The target was a winged helix-turn-helix transcriptional regulator from the bacterial candidate phyla, possibly just one domain of the full protein. The site was a mostly helical surface, where a hydrophobic patch lay among charged side chains and short stretches of loop.

Target sequence: MMRASKNLANIKREITDSEAVKACARRHGTIGDPTAMKICYLFRHYPELSVGQIAELVSISISAASRQLKKLKKADILSSSKDAQTVYYTMQSNEFTKSLLNELGVSK

Starting design, a 73-residue minibinder: SAAVTREATELLVRIFLSYLRSGETARQFLERAQRELRERFGEIPPPVARQLEKIFEALHEGEEEEAEEAANQ

In silico complex, binder last:
């Protein structure tokens, strides 16, 4: 089953160049590596992504991506499902996640 | 009320995003979020308190896992 995989290179360029993510980072804290923010930002554009797709888009290892995704799932920000041998993540739809996505969309 | 819950959720989001770029521990994040939410709203609306607790538990468990991994190196 193919889920959002065929435009991966374009997505990676968009995330790397995202002024919305950079502006949100500047507004909410010191300059750093906003890996969790980049991951959350992906879900503004893509309803579902595998661990491997997220790792490639954010330019981190699969193990680093998996650790971040598990934390976000425990926090009730993301949920996961298995399809065959692949784990996929989606952003939950609740008041917190709606507000989070709005905050990350500063440049819209 | 629903409006108060929405406003408290917005504040929690801003505190969470600030935490992601800070050097704070999960405990420090929890204490700051509780303080700011109580200062603004009196009592933390129950849905917001539940979300805050889930975030804290996830962050705190991650800190314990990272500490355990470092001790094993």
């Amino acid at each position: 089953m193919m889920r959002a995989s065929k435009n991966l290179a374009n997505i990676k360029r968009e995330i790397t160049d995202s002024e919305a993510v950079k502006a949100c980072a500047r507004r909410h804290g010191t300059i750093g590596d906003p890996t969790a923010m980049k991951i959350c930002y992906l879900f503004r554009h893509y309803p579902e992504l595998s661990v491997g797709q997220i790792a490639e888009l954010v330019s981190i290892s699969i193990s680093a991506a998996s650790r971040q995704l598990k934390k976000l799932k425990k926090a009730d920000i993301l949920s996961s499902s298995k399809d065959a041998q692949t784990v996929y993540y989606t952003m939950q739809s609740n008041e917190f996640t709606k507000s989070l996505l709005n905050e990350l969309g500063v440049s819209k | 009320s629903a409006a108060v819950t929405r406003e408290a959720t917005e504040l929690l989001v801003r505190i969470f995003l600030s935490y992601l770029r800070s050097g704070e521990t999960a405990r420090q994040f929890l204490e700051r979020a509780q303080r700011e939410l109580r200062e603004r709203f009196g009592e933390i609306p129950p849905p917001v308190a539940r979300q805050l607790e889930k975030i804290f538990e996830a962050l705190h468990e991650g800190e314990e896992e990272e500490a355990e991994e470092a001790a094993n190196q």

The binder's helix 1 lay across the target's A36, M37, F96 and L100, while its helix 3 ran past the target's K71 to D76. All structures and binding effects here were computed, not measured. Each variant carried one swap, made on the best design so far, which I call the template.

The first variant was F16I, at a helix 1 phenylalanine that rested against the target's I77 and F96. Predicted recognition of the target deteriorated sharply, and the binder could no longer be placed with confidence. Isoleucine is also hydrophobic, but being shorter and branched near the backbone, it probably could not fill the space of the ring.

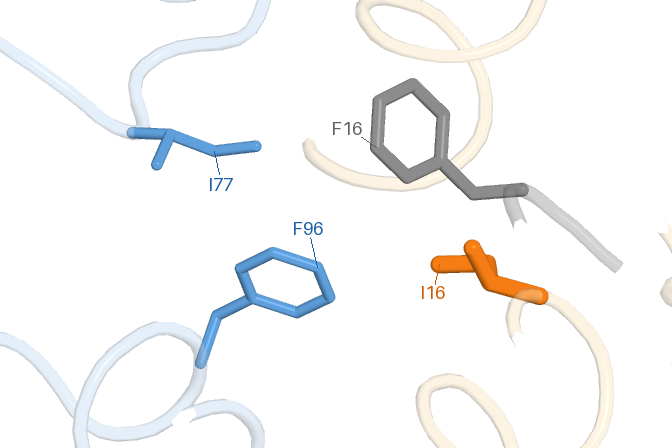
F16I beside the target's I77 and F96, with the old side chain in gray, the new one in orange and target residues in blue. The close-ups each come from a single predicted structure, whose polar contacts are dashed; the text goes by what most predictions agree on, which may be fewer bonds.

E10Q changed a helix 1 glutamate that only grazed the target's S99. The model suggested that this enhanced recognition, and the variant became the template. Glutamine grazed S99 in the same way, so contacts did not explain the gain. Removing a negative charge near the target's acidic E95 and E103 may have helped.

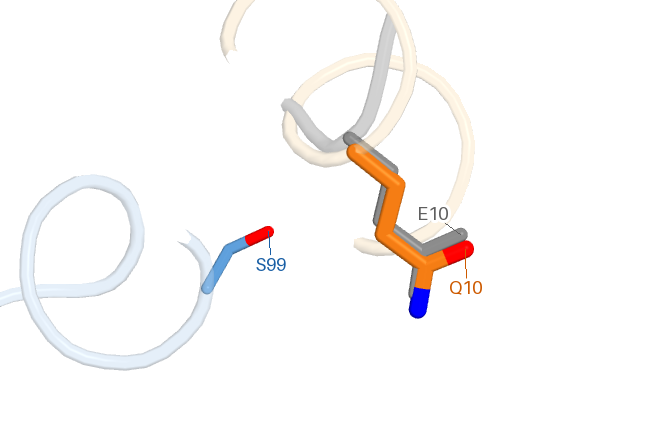
E10Q and the target's S99.

T9W replaced a threonine on the same helix that lay against the target's E95 and F96. It left the predicted hold on the target tighter and was carried forward. Tryptophan kept both partners, and the binder's R14 gained contact with the target's E103. The broad indole ring plausibly covered more of this edge of the hydrophobic patch.

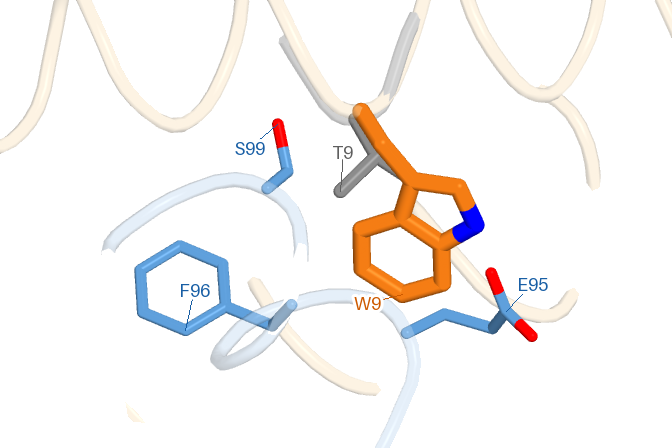
T9W with the target's E95, F96 and S99, the old binder laid onto the new pose.

Further along helix 1, L20M altered a leucine that sat on the target's A36 and M37. With it in place, predicted binding declined. Methionine reached the same two residues, but the binder's L17 lost touch with the target's L104. A more flexible chain may have supported the neighboring packing less well.

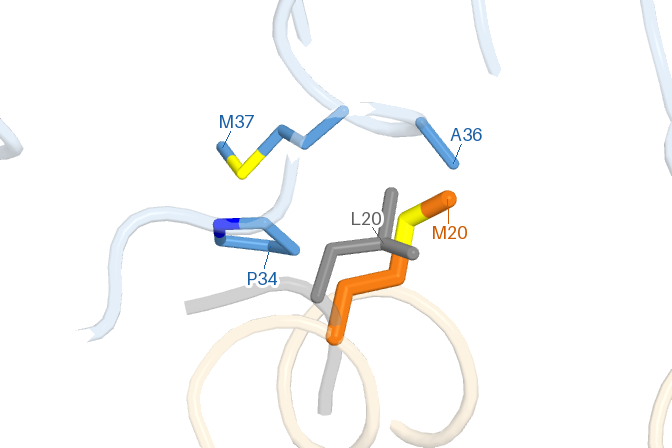
L20M near the target's P34, A36 and M37.

On helix 3, E61Q neutralized a glutamate that lay against the target's K74 and formed a salt bridge with it. This variant fell far below the template in the predictions. Glutamine found no steady partner, and the binder's L17 and L20 lost the target's L104 and M37, respectively. Since the two side chains are nearly the same size, the charge was probably what mattered.

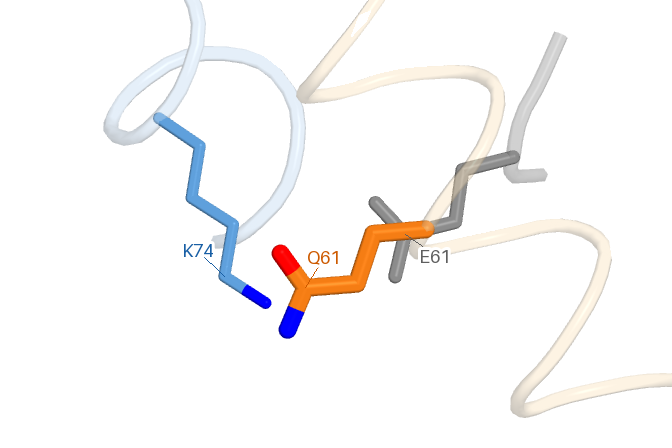
E61Q opposite the target's K74.

R21Y put a ring in place of a helix 1 arginine that leaned on the target's M37. Recognition was predicted to suffer. Tyrosine kept M37 and added the target's A25, T30 and P34, so touching more of the target was not enough, and the contacts offered no clear reason for the loss.

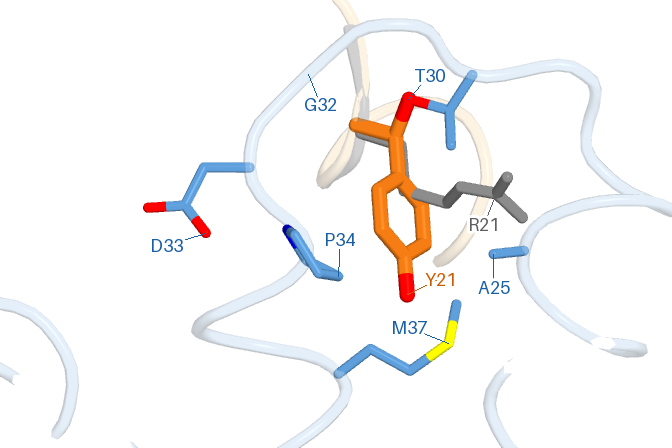
R21Y among the target's A25, T30, P34 and M37, the old binder laid onto the new pose.

L17F enlarged a helix 1 leucine nestled among the target's M37, L100, E103 and L104. The model suggested that this severely hindered recognition. Phenylalanine kept three of those partners but lost E103, and the binder's L20 came away from M37. The rigid ring likely fitted poorly in a space that suited leucine.

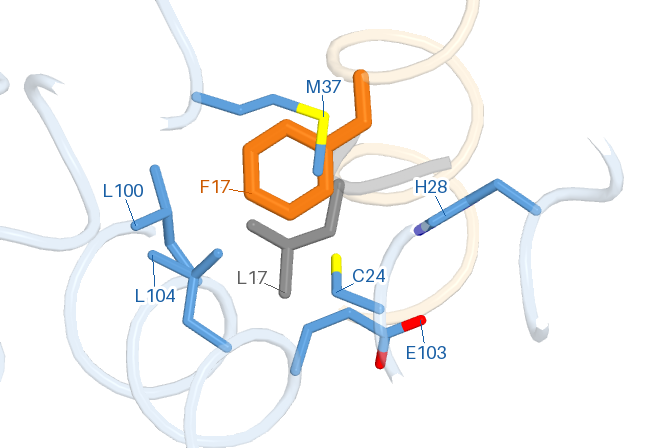
L17F among the target's M37, L100, E103 and L104.

L17Y tried tyrosine in place of that same leucine, between the target's M37 and L100. It left the computed hold far looser, and no reliable pose emerged. Both aromatic swaps thus pointed to a limit on size or shape, and tyrosine may also have brought its hydroxyl into greasy surroundings.

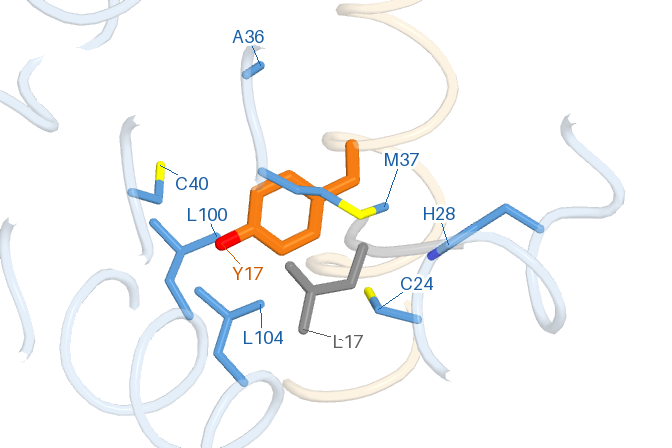
L17Y with the target's H28, M37, L100 and L104.

R14H shortened a helix 1 arginine that lay along the target's E103 and was salt-bridged to it. When it was introduced, modelled binding dropped steeply. Histidine touched the target's H28 and hydrogen-bonded to E103, but the salt bridge was gone, and the binder's L17 lost both E103 and L104. A short, mostly neutral ring was apparently a poor substitute for arginine's reach and charge.

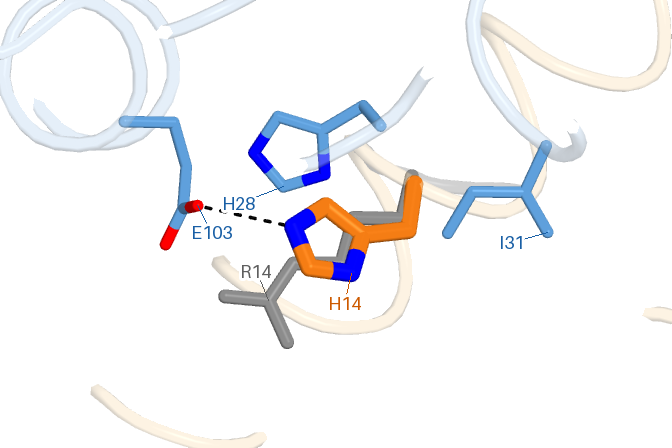
R14H with the target's H28, I31 and E103, the old binder laid onto the new pose.

R21A cut the arginine that leaned on the target's M37 down to a methyl group. By prediction, this binder underperformed the template. Alanine touched only the target's T30. The binder's R14 and L17 picked up the target's H28, while its L20 lost M37, suggesting that helix 1 had settled a little differently.

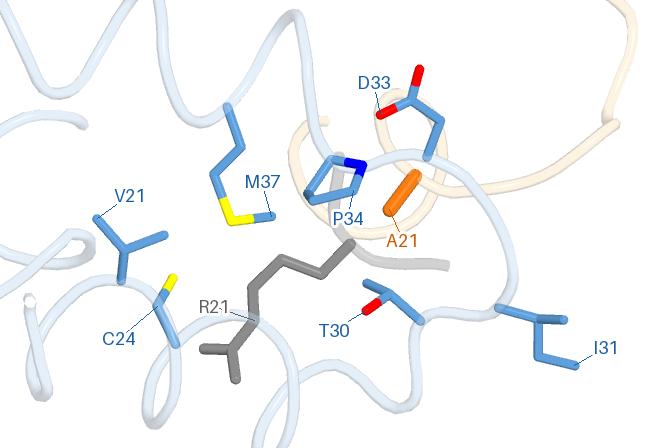
R21A near the target's T30, P34 and M37.

K54D reversed the charge of a helix 3 lysine that contacted the target's D76 and made a salt bridge with it. Predicted recognition deteriorated greatly, and the model found no convincing arrangement for the complex. The likely cause was that an attraction had become a repulsion between two aspartates.

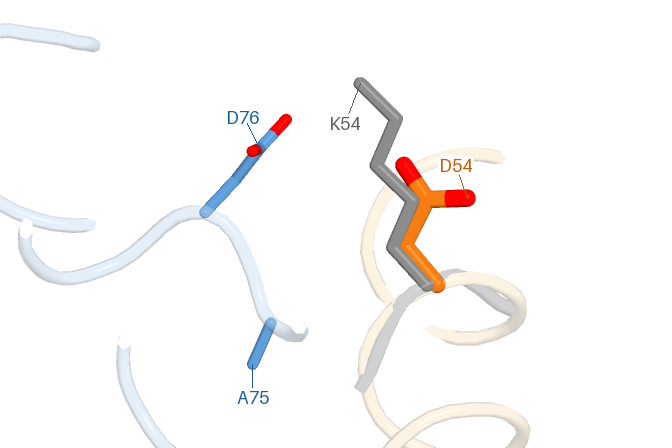
K54D beside the target's A75 and D76, the variant laid onto the earlier design's pose.

R21M exchanged the arginine on the target's M37 for another long, flexible side chain. The model suggested that it weakened recognition. Methionine touched the target's A25, P34 and M37, with hydrogen bonds involving backbone at T30 and G32. Aromatic, small and long replacements had now all lost ground. Each removed a positive charge, which may have been the common cause, although the arginine showed no salt bridge to the target.

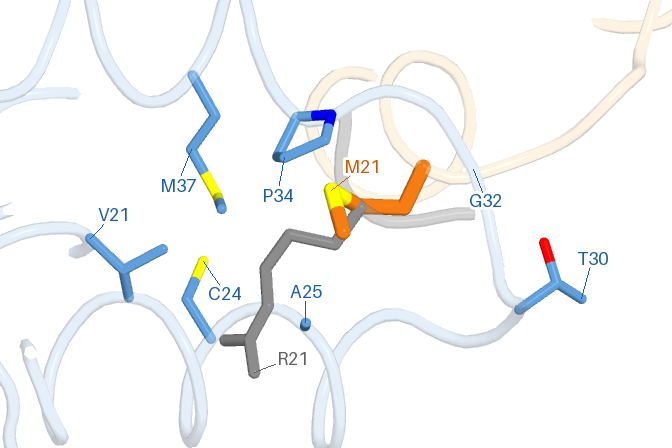
R21M with the target's A25, T30, G32, P34 and M37.

L59F enlarged a helix 3 leucine that rested on the target's K71. It tightened the predicted hold, and this variant became the template. Phenylalanine stayed on K71 and the binder's K54 gained the target's A75, although a salt bridge between the binder's E65 and the target's K74 was lost. The flat ring may have offered a better surface for the hydrocarbon stretch of K71.

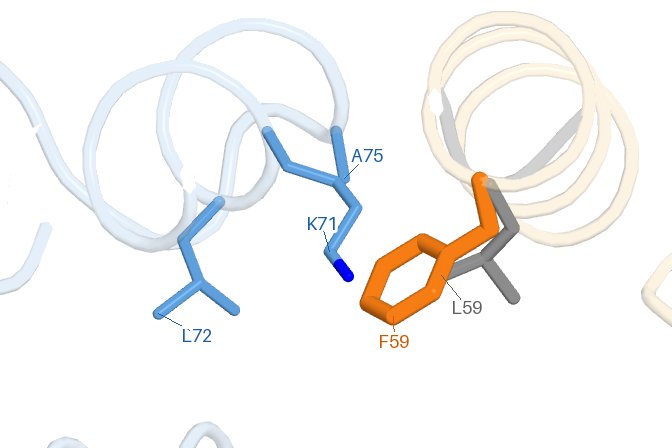
L59F with the target's K71, L72 and A75, the old binder laid onto the new pose.

K54R kept the positive charge of the lysine that now touched the target's A75 as well as bridging to D76. Predicted binding held about steady, and the template kept its lysine. Arginine retained A75 but lost D76, salt bridge included. Set beside K54D, this suggested that the particular bridge was dispensable, at least with a positive side chain still in place.

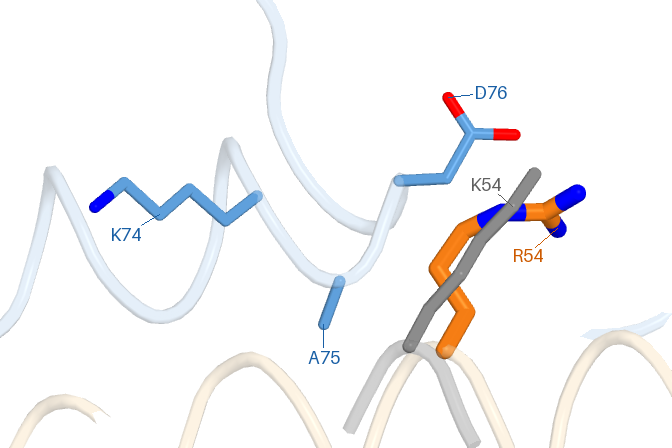
K54R near the target's K74, A75 and D76.

Back on helix 1, V13Y replaced a valine surrounded by the target's F96, S99, L100 and E103. The variant was computed to perform far worse than the template. Tyrosine hydrogen-bonded to E103 but lost L100, and the pose shifted. The binder's R14 no longer lay against E103, and its L17 left L104. A new salt bridge from the binder's E69 to the target's R67 did not compensate. The ring was probably too bulky for so central a position.

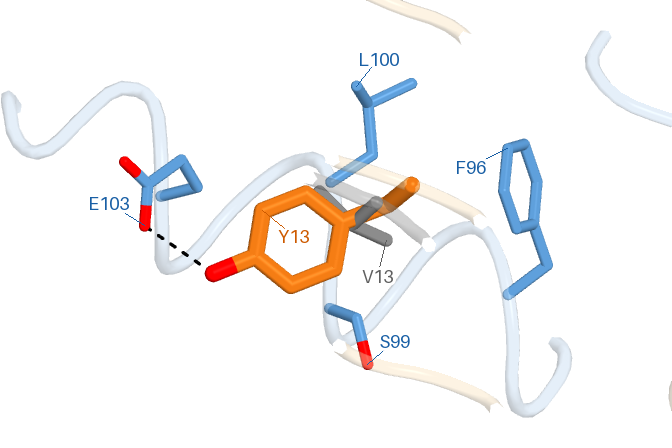
V13Y among the target's F96, S99, L100 and E103.

A71L changed a helix 3 alanine of the binder that had no steady contact with the target. Recognition was predicted to continue essentially unaltered, and the swap was not kept. Leucine found no lasting partner either, so its extra hydrophobic surface presumably had nothing to work on.

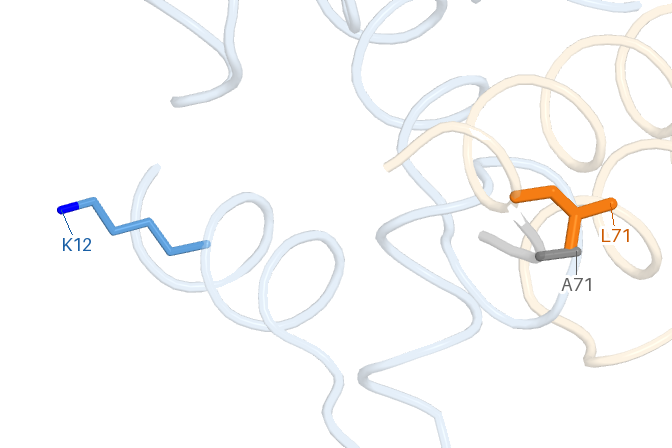
The binder's A71L swap and the target's K12.

Q10L replaced the helix 1 glutamine that brushed the target's S99. The model suggested no real effect on recognition, so glutamine stayed. Leucine made only glancing contact with the target's S99 and E103. That two such different neutral residues did equally well fitted the idea that the earlier gain came from removing the charge.

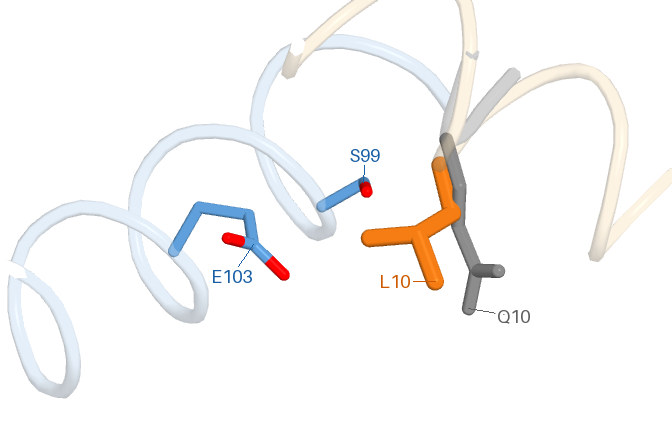
Q10L with the target's S99 and E103.

The best design overall carried T9W/E10Q/L59F. It was predicted to bind far better than the start, and its interface was modelled with confidence.

Final sequence: SAAVTREAWQLLVRIFLSYLRSGETARQFLERAQRELRERFGEIPPPVARQLEKIFEAFHEGEEEEAEEAANQ

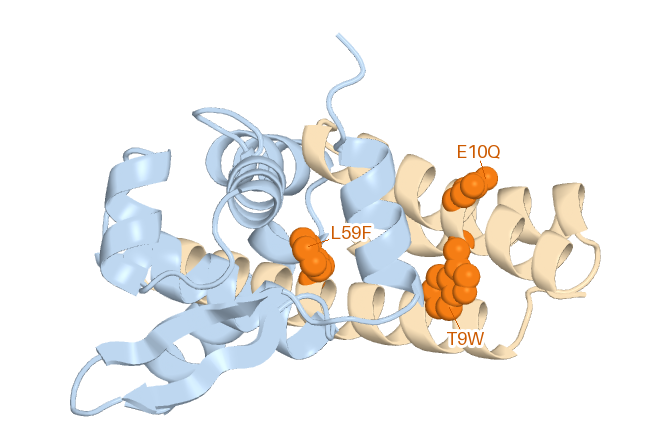
The whole final complex, with the target in pale blue, the binder in pale orange and the side chains that differ from the start as orange spheres.

For this target, the predictions favored a closely fitted hydrophobic face on the binder's helix 1. That meant phenylalanine at 16 against the target's I77 and F96, compact aliphatic residues at 13 and 17 around its L100, and leucine at 20 on its A36 and M37. The binder's L12, Q51, I55 and A58 also lined the interface but were never varied. Larger aromatics were favored toward the edges, with tryptophan at 9 over the target's E95 and F96 and phenylalanine at 59 on its K71.

Around that core, the predictions favored complementary charge: the binder's R14 facing the target's E103, its E61 facing K74, and lysine or arginine at 54 near D76. They also preferred arginine at 21 and a neutral residue at 10. The changes to avoid were rings at 13 or 17, a smaller branched residue at 16, an acid at 54, and loss of the charge at 14 or 61.